# Nanobody substitutions against a Campylobacterota DUF4258 domain-containing protein

The target, a DUF4258 domain-containing protein from Campylobacterota: MKISRHGSKRIKERVGLPKRAHLRHIQSVLKLGNKVTETTKDGFKMIHNGFLYIFANLENNEPILVTTYEEPNKNYIKLANFKN

The starting nanobody, numbered sequentially along its chain: QVQLVETGGGLVQAGGSLRLSCAASGRTIDDYTMAWFRQAPGTEREFVALIYPDVPTRYADSVKGRFVISRDNDKNMAYLQMNSLKSEDTAIYYCGAANDPRSLGGRRPEDYQYWGQGTQVTVSS

Here is the predicted structure of the unmutated complex.
Amino acid sequence: MKISRHGSKRIKERVGLPKRAHLRHIQSVLKLGNKVTETTKDGFKMIHNGFLYIFANLENNEPILVTTYEEPNKNYIKLANFKN
Amino acid sequence: QVQLVETGGGLVQAGGSLRLSCAASGRTIDDYTMAWFRQAPGTEREFVALIYPDVPTRYADSVKGRFVISRDNDKNMAYLQMNSLKSEDTAIYYCGAANDPRSLGGRRPEDYQYWGQGTQVTVSS
């Protein structure tokens, strides 16, 4: 599996893992994460431990991580409801 | 925070070529997905091509093999090389940028947070 420079940078910055752990972590996300229903020929999304992972499919259908960030749907909904 | 300006549009004969440029300012584009969309009168904005920060490019089927998207992060530029132009390529071409795309694929206008003002491409037969 290939690791993108940008995807690896976002894992370090946002998930907080050292570079030596990034490949194993991405493989764990692919194996154990929950796939979001919006899947296309271009790629897919995974949710794992409160983070959203966006993958693109290479020409050989191998996935490559594009970016990751803290899952905004549930956290955003909780924050919006908190004001009342 | 990112301003985009498209240049390179113009009038060209069918079968000809043009190269569009998208100059970014405000922030570097190293970590941005860059894309080109186009819009002809009476139509919706249509996906043309995208380039992720460091993964493969994607193209609309209608331009595949004729158009090439590229980027130069050192110059903070994205480009669209358009070859074998047809009259149906006539449109206003827009450059878009997204920092960490939130939807999959990047093929929808809603995936992009920043847009240029567009540059007109007219292909005469």
């Amino acid at each position: 599996m290939k690791i993108s420079r940008h995807g690896s940078k976002r894992i370090k910055e946002r998930v907080g893992l050292p570079k030596r752990a990034h490949l194993r972590h991405i493989q764990s996300v692919l194996k154990l994460g929950n796939k979001v229903t919006e899947t296309t020929k271009d790629g897919f999304k995974m949710i794992h431990n409160g983070f959203l992972y966006i993958f693109a499919n290479l020409e050989n259908n191998e996935p490559i991580l594009v970016t990751t960030y803290e899952e905004p749907n549930k956290n955003y909904i909780k924050l919006a409801n908190f004001k009342n | 925070q990112v301003q985009l300006v498209e240049t390179g549009g113009g009038l060209v004969q069918a079968g000809g070529s043009l190269r569009l440029s998208c100059a970014a300012s405000g922030r570097t584009i190293d970590d941005y997905t860059m894309a080109w969309f186009r819009q002809a009168p009476g139509t919706e904005r249509e996906f043309v091509a995208l380039i992720y920060p460091d993964v493969p490019t994607r193209y609309a089927d209608s331009v595949k093999g004729r158009f090439v998207i590229s980027r130069d992060n050192d110059k903070n530029m994205a480009y669209l090389q358009m070859n074998s132009l047809k009259s149906e390529d006539t449109a206003i071409y827009y450059c878009g940028a997204a920092n960490d795309p939130r939807s999959l694929g990047g093929r929808r206008p809603e995936d992009y947070q920043y847009w240029g003002q567009g540059t007109q491409v007219t292909v005469s037969s």

All structures and binding changes here were computed by a model that scores predicted interfaces; none was measured.

## Variant 1: D54Y/P56V

D54Y/P56V, both in CDR2, ranked worse than the starting design. Asp54 had hydrogen-bonded to the backbone of target Arg5 and His6, and Pro56 had rested against target Leu58. The variant could not be placed reliably, so the damage may have come from losing the carboxylate, loosening the loop, or both.

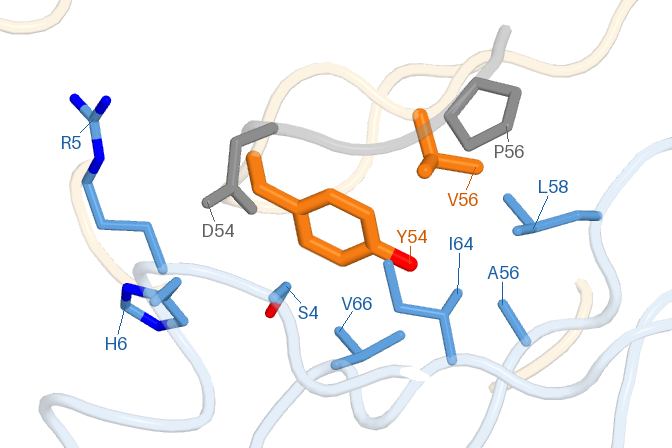
D54Y/P56V near target Ser4, Arg5, His6 and Leu58, with old side chains in gray, new ones in orange and target residues in blue. These views use one predicted model apiece and draw its polar contacts as dashes; some don't hold up in repeat predictions, and the text doesn't count them.

## Variant 2: R58Y/R108E

R58Y/R108E scored level with the start, which remained the incumbent. In CDR2, Tyr58 gave up arginine's salt bridge to target Asp42, but lay against Asp42 and Ala56 and kept the hydrogen bond to the Asn57 backbone. Binder Asp61 also paired with target Lys41, so gains may have offset the loss. Position 108 in CDR3 made no lasting contact with either charge.

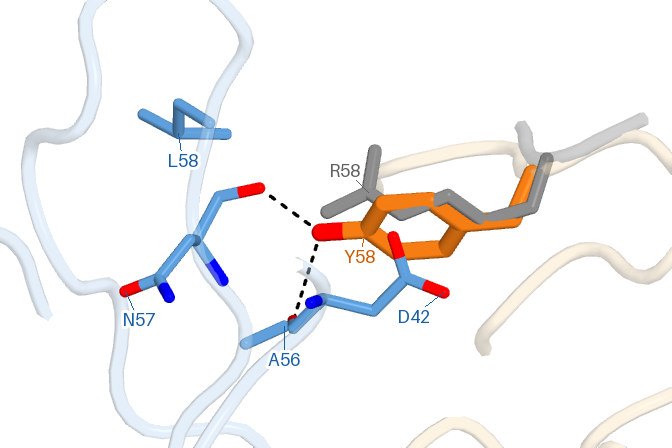
R58Y beside target Asp42, Ala56 and Asn57.

## Variant 3: D31S/S103L

The predicted effect of D31S/S103L was neutral, and the pair was not kept. Asp31 in CDR1 had a hydrogen bond to target His6 and a salt bridge to Lys9, whereas serine only grazed His6 and Arg10. Position 103 in CDR3 stayed at the fringe of target Glu38 and Lys45. In this pose, Asp31 seemed to contribute little.

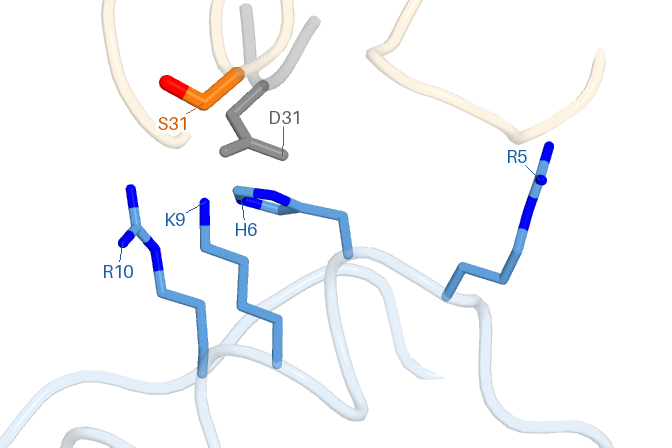
D31S with target His6, Lys9 and Arg10.

## Variant 4: D30N/D54F

D30N/D54F scored below the incumbent. Asp30 in CDR1 had no persistent partner, which makes position 54 the likelier cause, although the variant's binding mode was uncertain. Phenylalanine cannot accept the hydrogen bonds that Asp54 made with the target backbone at Arg5 and His6.

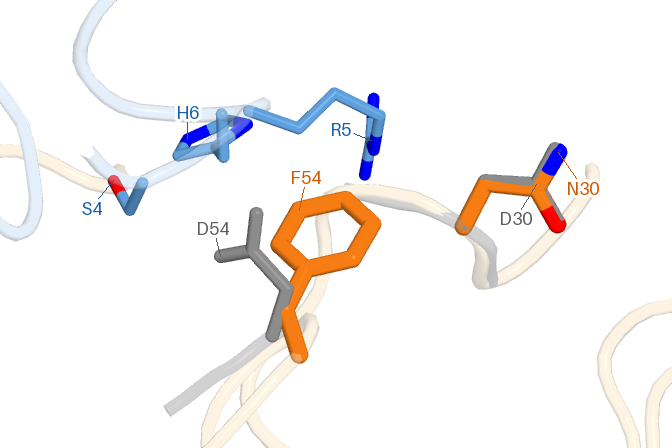
D30N/D54F laid onto the earlier design's pose, near target Ser4, Arg5 and His6.

## Variant 5: D100Y/G106P

D100Y/G106P, both in CDR3, was expected to enhance affinity and became the incumbent. Asp100 had hydrogen-bonded to target His6 and Thr67 and formed salt bridges with Arg10 and Arg14. Tyr100 instead set its ring against Ile54 and Tyr69 on the target's strands.

The pose shifted, and CDR1 took over the polar work. Binder Asp31 left target Lys9 and assumed Asp100's former partners, while binder Asp30 engaged His6 and Arg10. The design thus gained a hydrophobic contact while keeping the arginines paired, a plausible source of the improvement. Pro106 had no steady partner but may have stiffened the loop, so neither substitution can take sole credit.

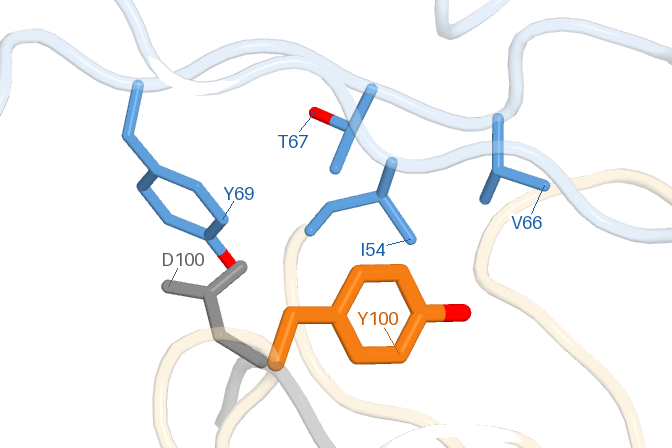
D100Y by target Ile54, Thr67 and Tyr69, with the old binder laid onto the new pose.

## Variant 6: D54G

D54G was predicted to destabilize the complex. Glycine lost the hydrogen bonds to the target backbone at Arg5 and His6 and only brushed the nearby surface. Binder Arg58 also lost its bond to the backbone of target Asp42. Backbone amides at the start of a helix often lack partners, and this lone substitution suggests that the carboxylate had usefully capped them.

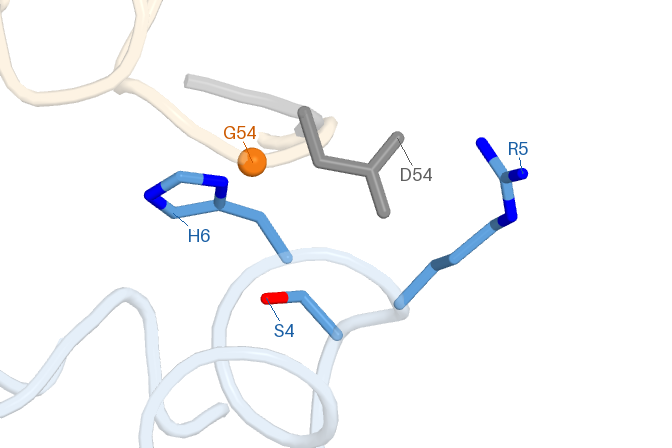
D54G next to target Ser4, Arg5 and His6.

## Variant 7: D31L/V55Y

D31L/V55Y ranked far worse than the incumbent, and no dependable pose emerged. Leucine could not replace Asp31's salt bridges to target Arg10 and Arg14 or its hydrogen bonds to His6 and Thr67. Losing this aspartate had been tolerated in variant 3, but that was before it inherited these partners. In CDR2, Val55 had only skimmed target Ser4, Ile64 and Val66, and a bulky tyrosine may have added crowding.

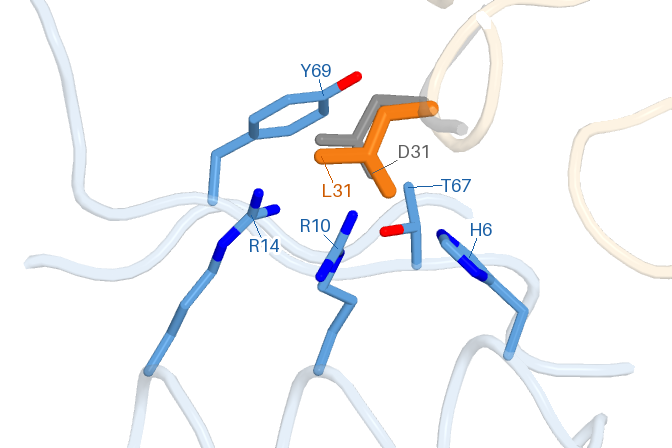
D31L laid onto the earlier design's pose, among target His6, Arg10, Arg14 and Thr67.

## Variant 8: R58N/S103N

For R58N/S103N, the predicted effect was strongly negative. Arg58 had formed a salt bridge with target Asp42 and reached the backbone of Asp42 and Asn57, while Ser103 had no regular contact. The new geometry was unresolved. Since uncharged tyrosine had been tolerated at 58 in the earlier pose, asparagine's short reach may have mattered more than its lack of charge.

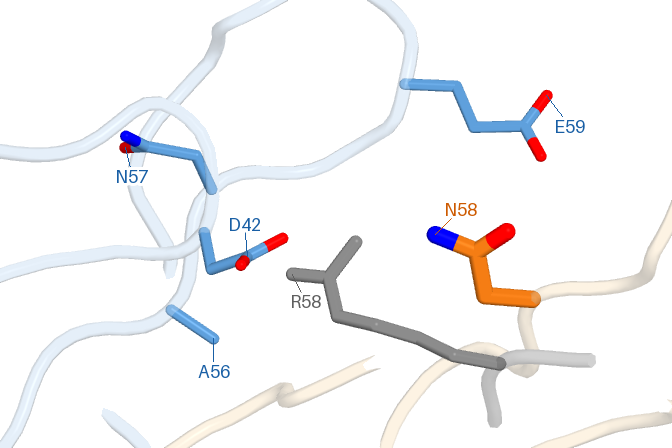
R58N near target Asp42, Ala56 and Asn57.

## Variant 9: R107K

R107K, in CDR3, ranked about the same as the incumbent and was not adopted. Arginine's salt bridge to target Asp42 disappeared, and lysine found no lasting replacement. That bridge appeared dispensable, perhaps because binder Arg58 already paired with the same aspartate.

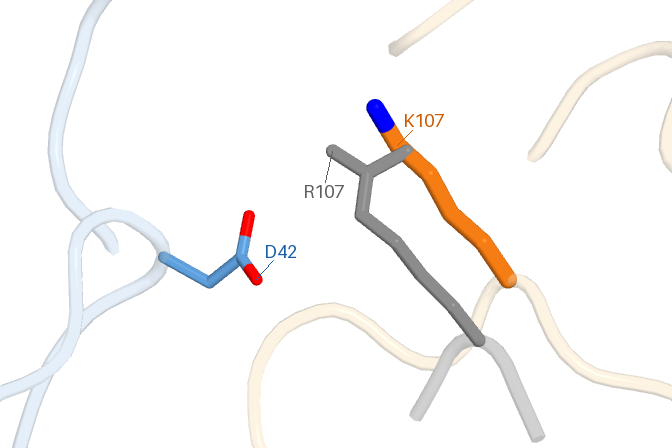
R107K and target Asp42.

## Variant 10: D30F/G105K

D30F/G105K was expected to reduce affinity sharply, and the model could not settle on a placement. Phenylalanine removed the charge with which Asp30 had bridged to target Arg10. Lysine added a long side chain in CDR3 where Gly105 had sat at the edge of target Asp42. Either could have disrupted the fit.

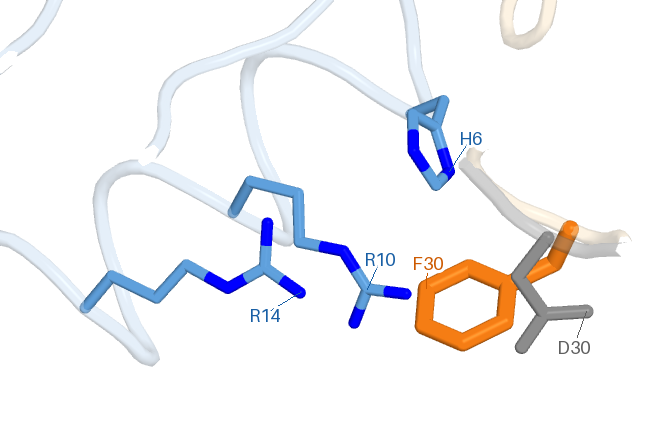
D30F laid onto the earlier design's pose, by target His6, Arg10 and Arg14.

## Variant 11: D54M/R107M

D54M/R107M scored far below the incumbent and left the binding mode in doubt. Methionine could reproduce neither Asp54's bonds to the backbone of target Arg5 and His6 nor Arg107's salt bridge to target Asp42. Given variants 6 and 9, the loss of the helix cap was the stronger suspect.

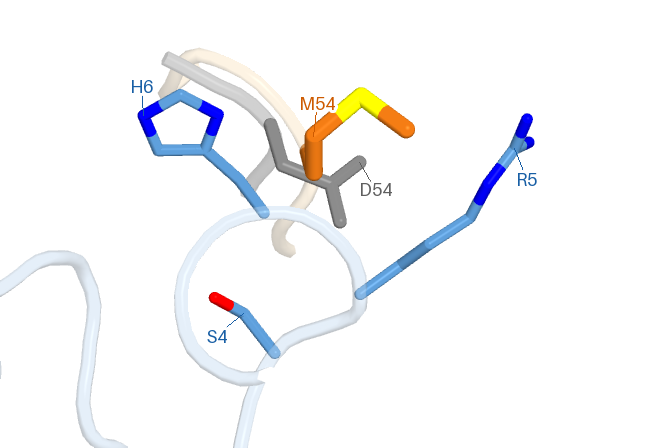
D54M alongside target Ser4, Arg5 and His6.

## Variant 12: Y52F/G105P

A large destabilization was predicted for Y52F/G105P. Tyr52 in CDR2 had covered target Ala56 and Val66, something phenylalanine should also be able to do. Proline restricts the backbone far more than glycine and may have distorted CDR3 near target Asp42. With no trustworthy pose, however, the contacts did not explain the result.

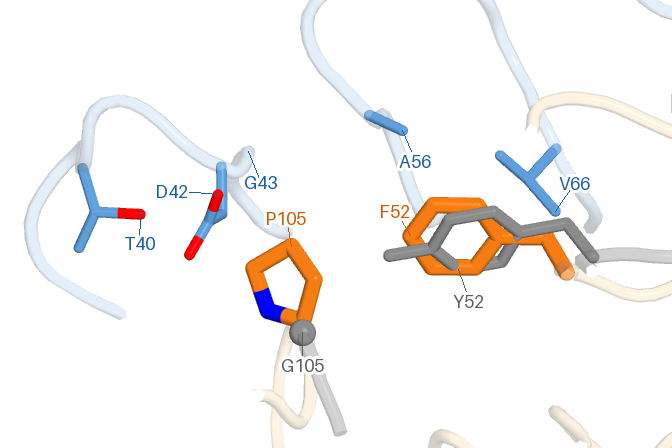
Y52F/G105P with target Asp42, Gly43, Ala56 and Val66.

## Variant 13: L104S/R108N

L104S/R108N had a negative predicted effect. Leu104 in CDR3 had lain across the target strand formed by Gly43, Phe44 and Lys45, while Arg108 had no stable partner. The variant's position was uncertain, but a small, polar serine would probably cover that strand poorly.

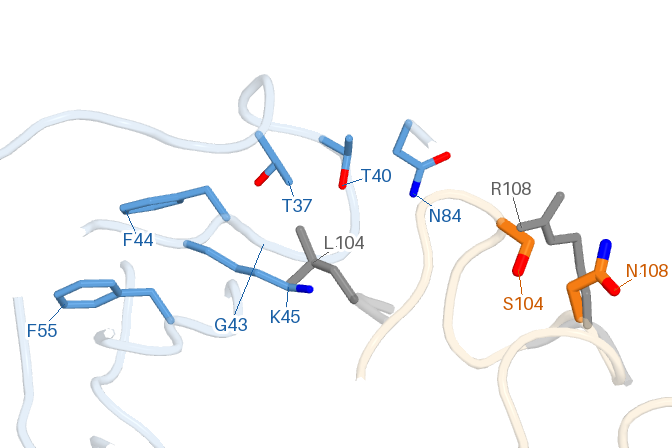
L104S/R108N laid onto the earlier design's pose, near target Gly43, Phe44 and Lys45.

## Variant 14: D30Y

D30Y ranked far worse, with no reliable docking geometry. Asp30 had made a salt bridge to target Arg10 and, through its own backbone, a hydrogen bond to His6. This substitution alone was enough for a large drop, suggesting that the basic helix face suited a small acid much better than an aromatic ring. The same reasoning could account for variant 10.

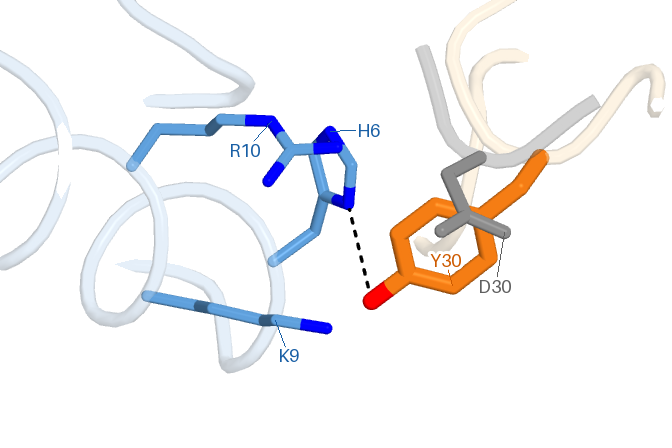
D30Y facing target His6, Lys9 and Arg10.

## Variant 15: D54E/L104V

D54E/L104V scored above the incumbent and replaced it. Glu54 preserved the hydrogen bonds to the backbone of target Arg5 and His6 and now leaned against Arg5 in place of Ser4. Unlike the earlier replacements at 54, it retained a carboxylate for the helix cap.

Val104 covered target Gly43, Phe44 and Lys45 as leucine had, and the backbone of binder Arg102 gained a hydrogen bond to target Lys45. The smaller hydrophobic side chain may have let CDR3 sit closer, though the two substitutions were not tested separately.

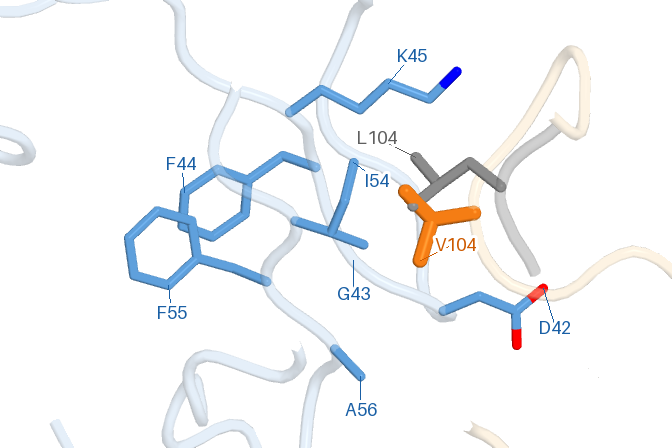
L104V against target Gly43, Phe44 and Lys45.

## Variant 16: Y52V/R102T

Y52V/R102T was expected to reduce affinity. Val52 still met target Val66 but no longer reached Ala56, which binder Val104 now contacted. In CDR3, Thr102 lost arginine's contact with target Asn84 and the backbone hydrogen bond to Lys45. Both side chains became smaller, and the reduced coverage plausibly explained the decline.

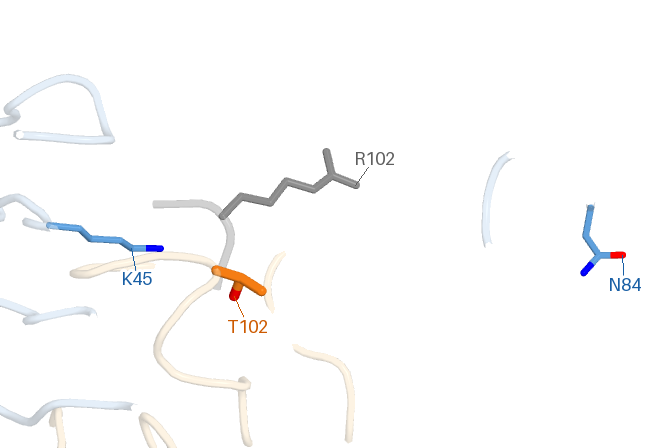
R102T near target Lys45 and Asn84.

## Variant 17: R102Y/V104L

R102Y/V104L ranked worse than the incumbent. Restored Leu104 touched the same target residues as valine, Gly43 through Lys45. Tyr102 made only glancing contact with target Lys45, without the backbone hydrogen bond or the Asn84 contact. That bond had also been missing with Leu104 just before variant 15, so either substitution could have unsettled the loop.

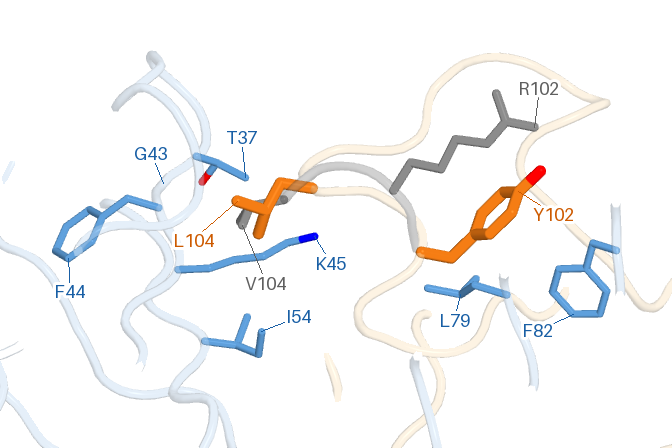
R102Y/V104L with target Gly43, Phe44, Lys45 and Ile54.

## Variant 18: E54Y/N99M

E54Y/N99M was predicted to destabilize the complex severely and gave no credible pose. Tyrosine again removed the carboxylate that bonded to the backbone of target Arg5 and His6. Asn99 in CDR3 had hydrogen-bonded to target Tyr69 through its backbone, which methionine could in principle still do. Position 54 was therefore the more probable cause.

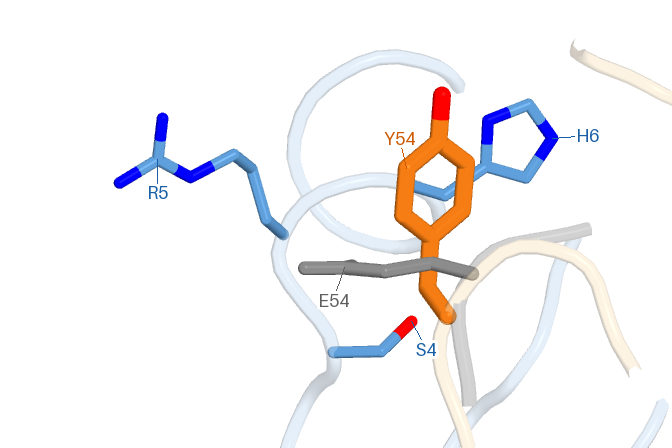
E54Y at target Ser4, Arg5 and His6.

## Variant 19: P101T

P101T, in CDR3, scored far above the incumbent and took its place. Pro101 had made a backbone hydrogen bond to target Lys45, whereas threonine touched that residue only lightly. The backbone of binder Tyr100 now bonded to Lys45, and that of Arg102 no longer did. Binder Asp31 also lost its backbone bond to target Tyr69, and binder Glu54 its packing against His6.

These contacts did not explain so large a gain. Removing proline's ring may have allowed the loop to adopt a less strained shape.

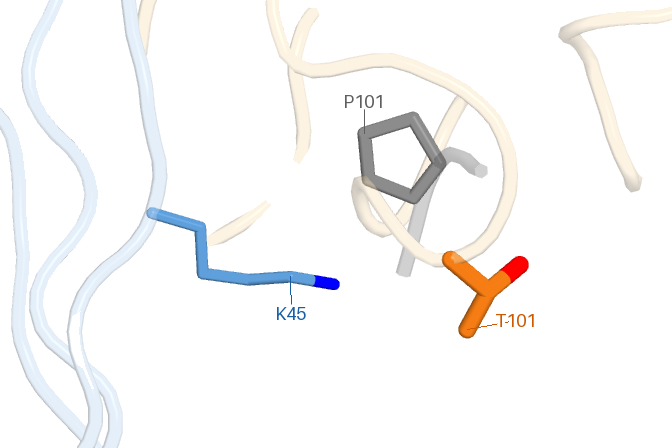
P101T beside target Lys45.

## The final design

The best design overall was variant 19, which carried D54E/D100Y/P101T/L104V/G106P. It ranked far better than the start, and its interface was predicted with confidence.

Its sequence: QVQLVETGGGLVQAGGSLRLSCAASGRTIDDYTMAWFRQAPGTEREFVALIYPEVPTRYADSVKGRFVISRDNDKNMAYLQMNSLKSEDTAIYYCGAANYTRSVGPRRPEDYQYWGQGTQVTVSS

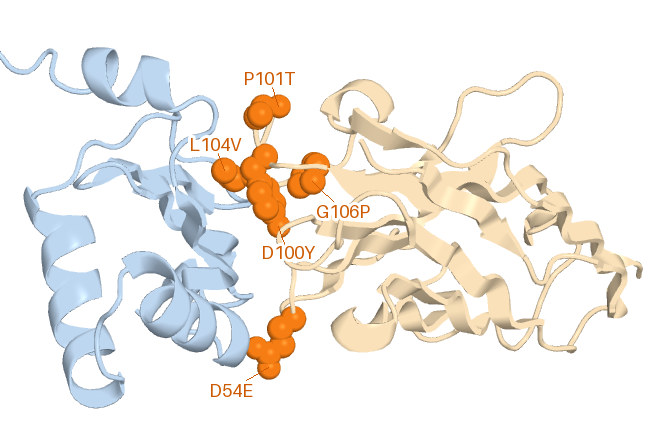
The whole final complex, with the target in pale blue, the binder in pale orange and side chains that differ from the start as orange spheres.

## What this target wants from a binder

At the target's basic helix, the predictions favor acids. Binder Asp30 and Asp31 paired with Arg10, with Asp31 also reaching Arg14, while a carboxylate at 54 capped the backbone at Arg5 and His6. Every variant lacking an acid at 54 ranked worse.

On the target's strands, they favor hydrophobic side chains: binder Tyr52 over Ala56 and Val66, Tyr100 against Ile54, and Val104 across Gly43 to Lys45, with Pro53 and Pro56 adding nearby contacts. A long side chain at binder position 58, arginine in the final design, suited target Asp42 and Asn57, whereas the salt bridge from Arg107 looked optional. Threonine was strongly preferred to proline at 101.

The predictions argue against hydrophobic or aromatic replacements for the acids at 30, 31 and 54 in the final pose. More tentatively, because the evidence came from paired substitutions, they also disfavor a short side chain at 52 or 58, serine at 104, and replacing Arg102 or Gly105.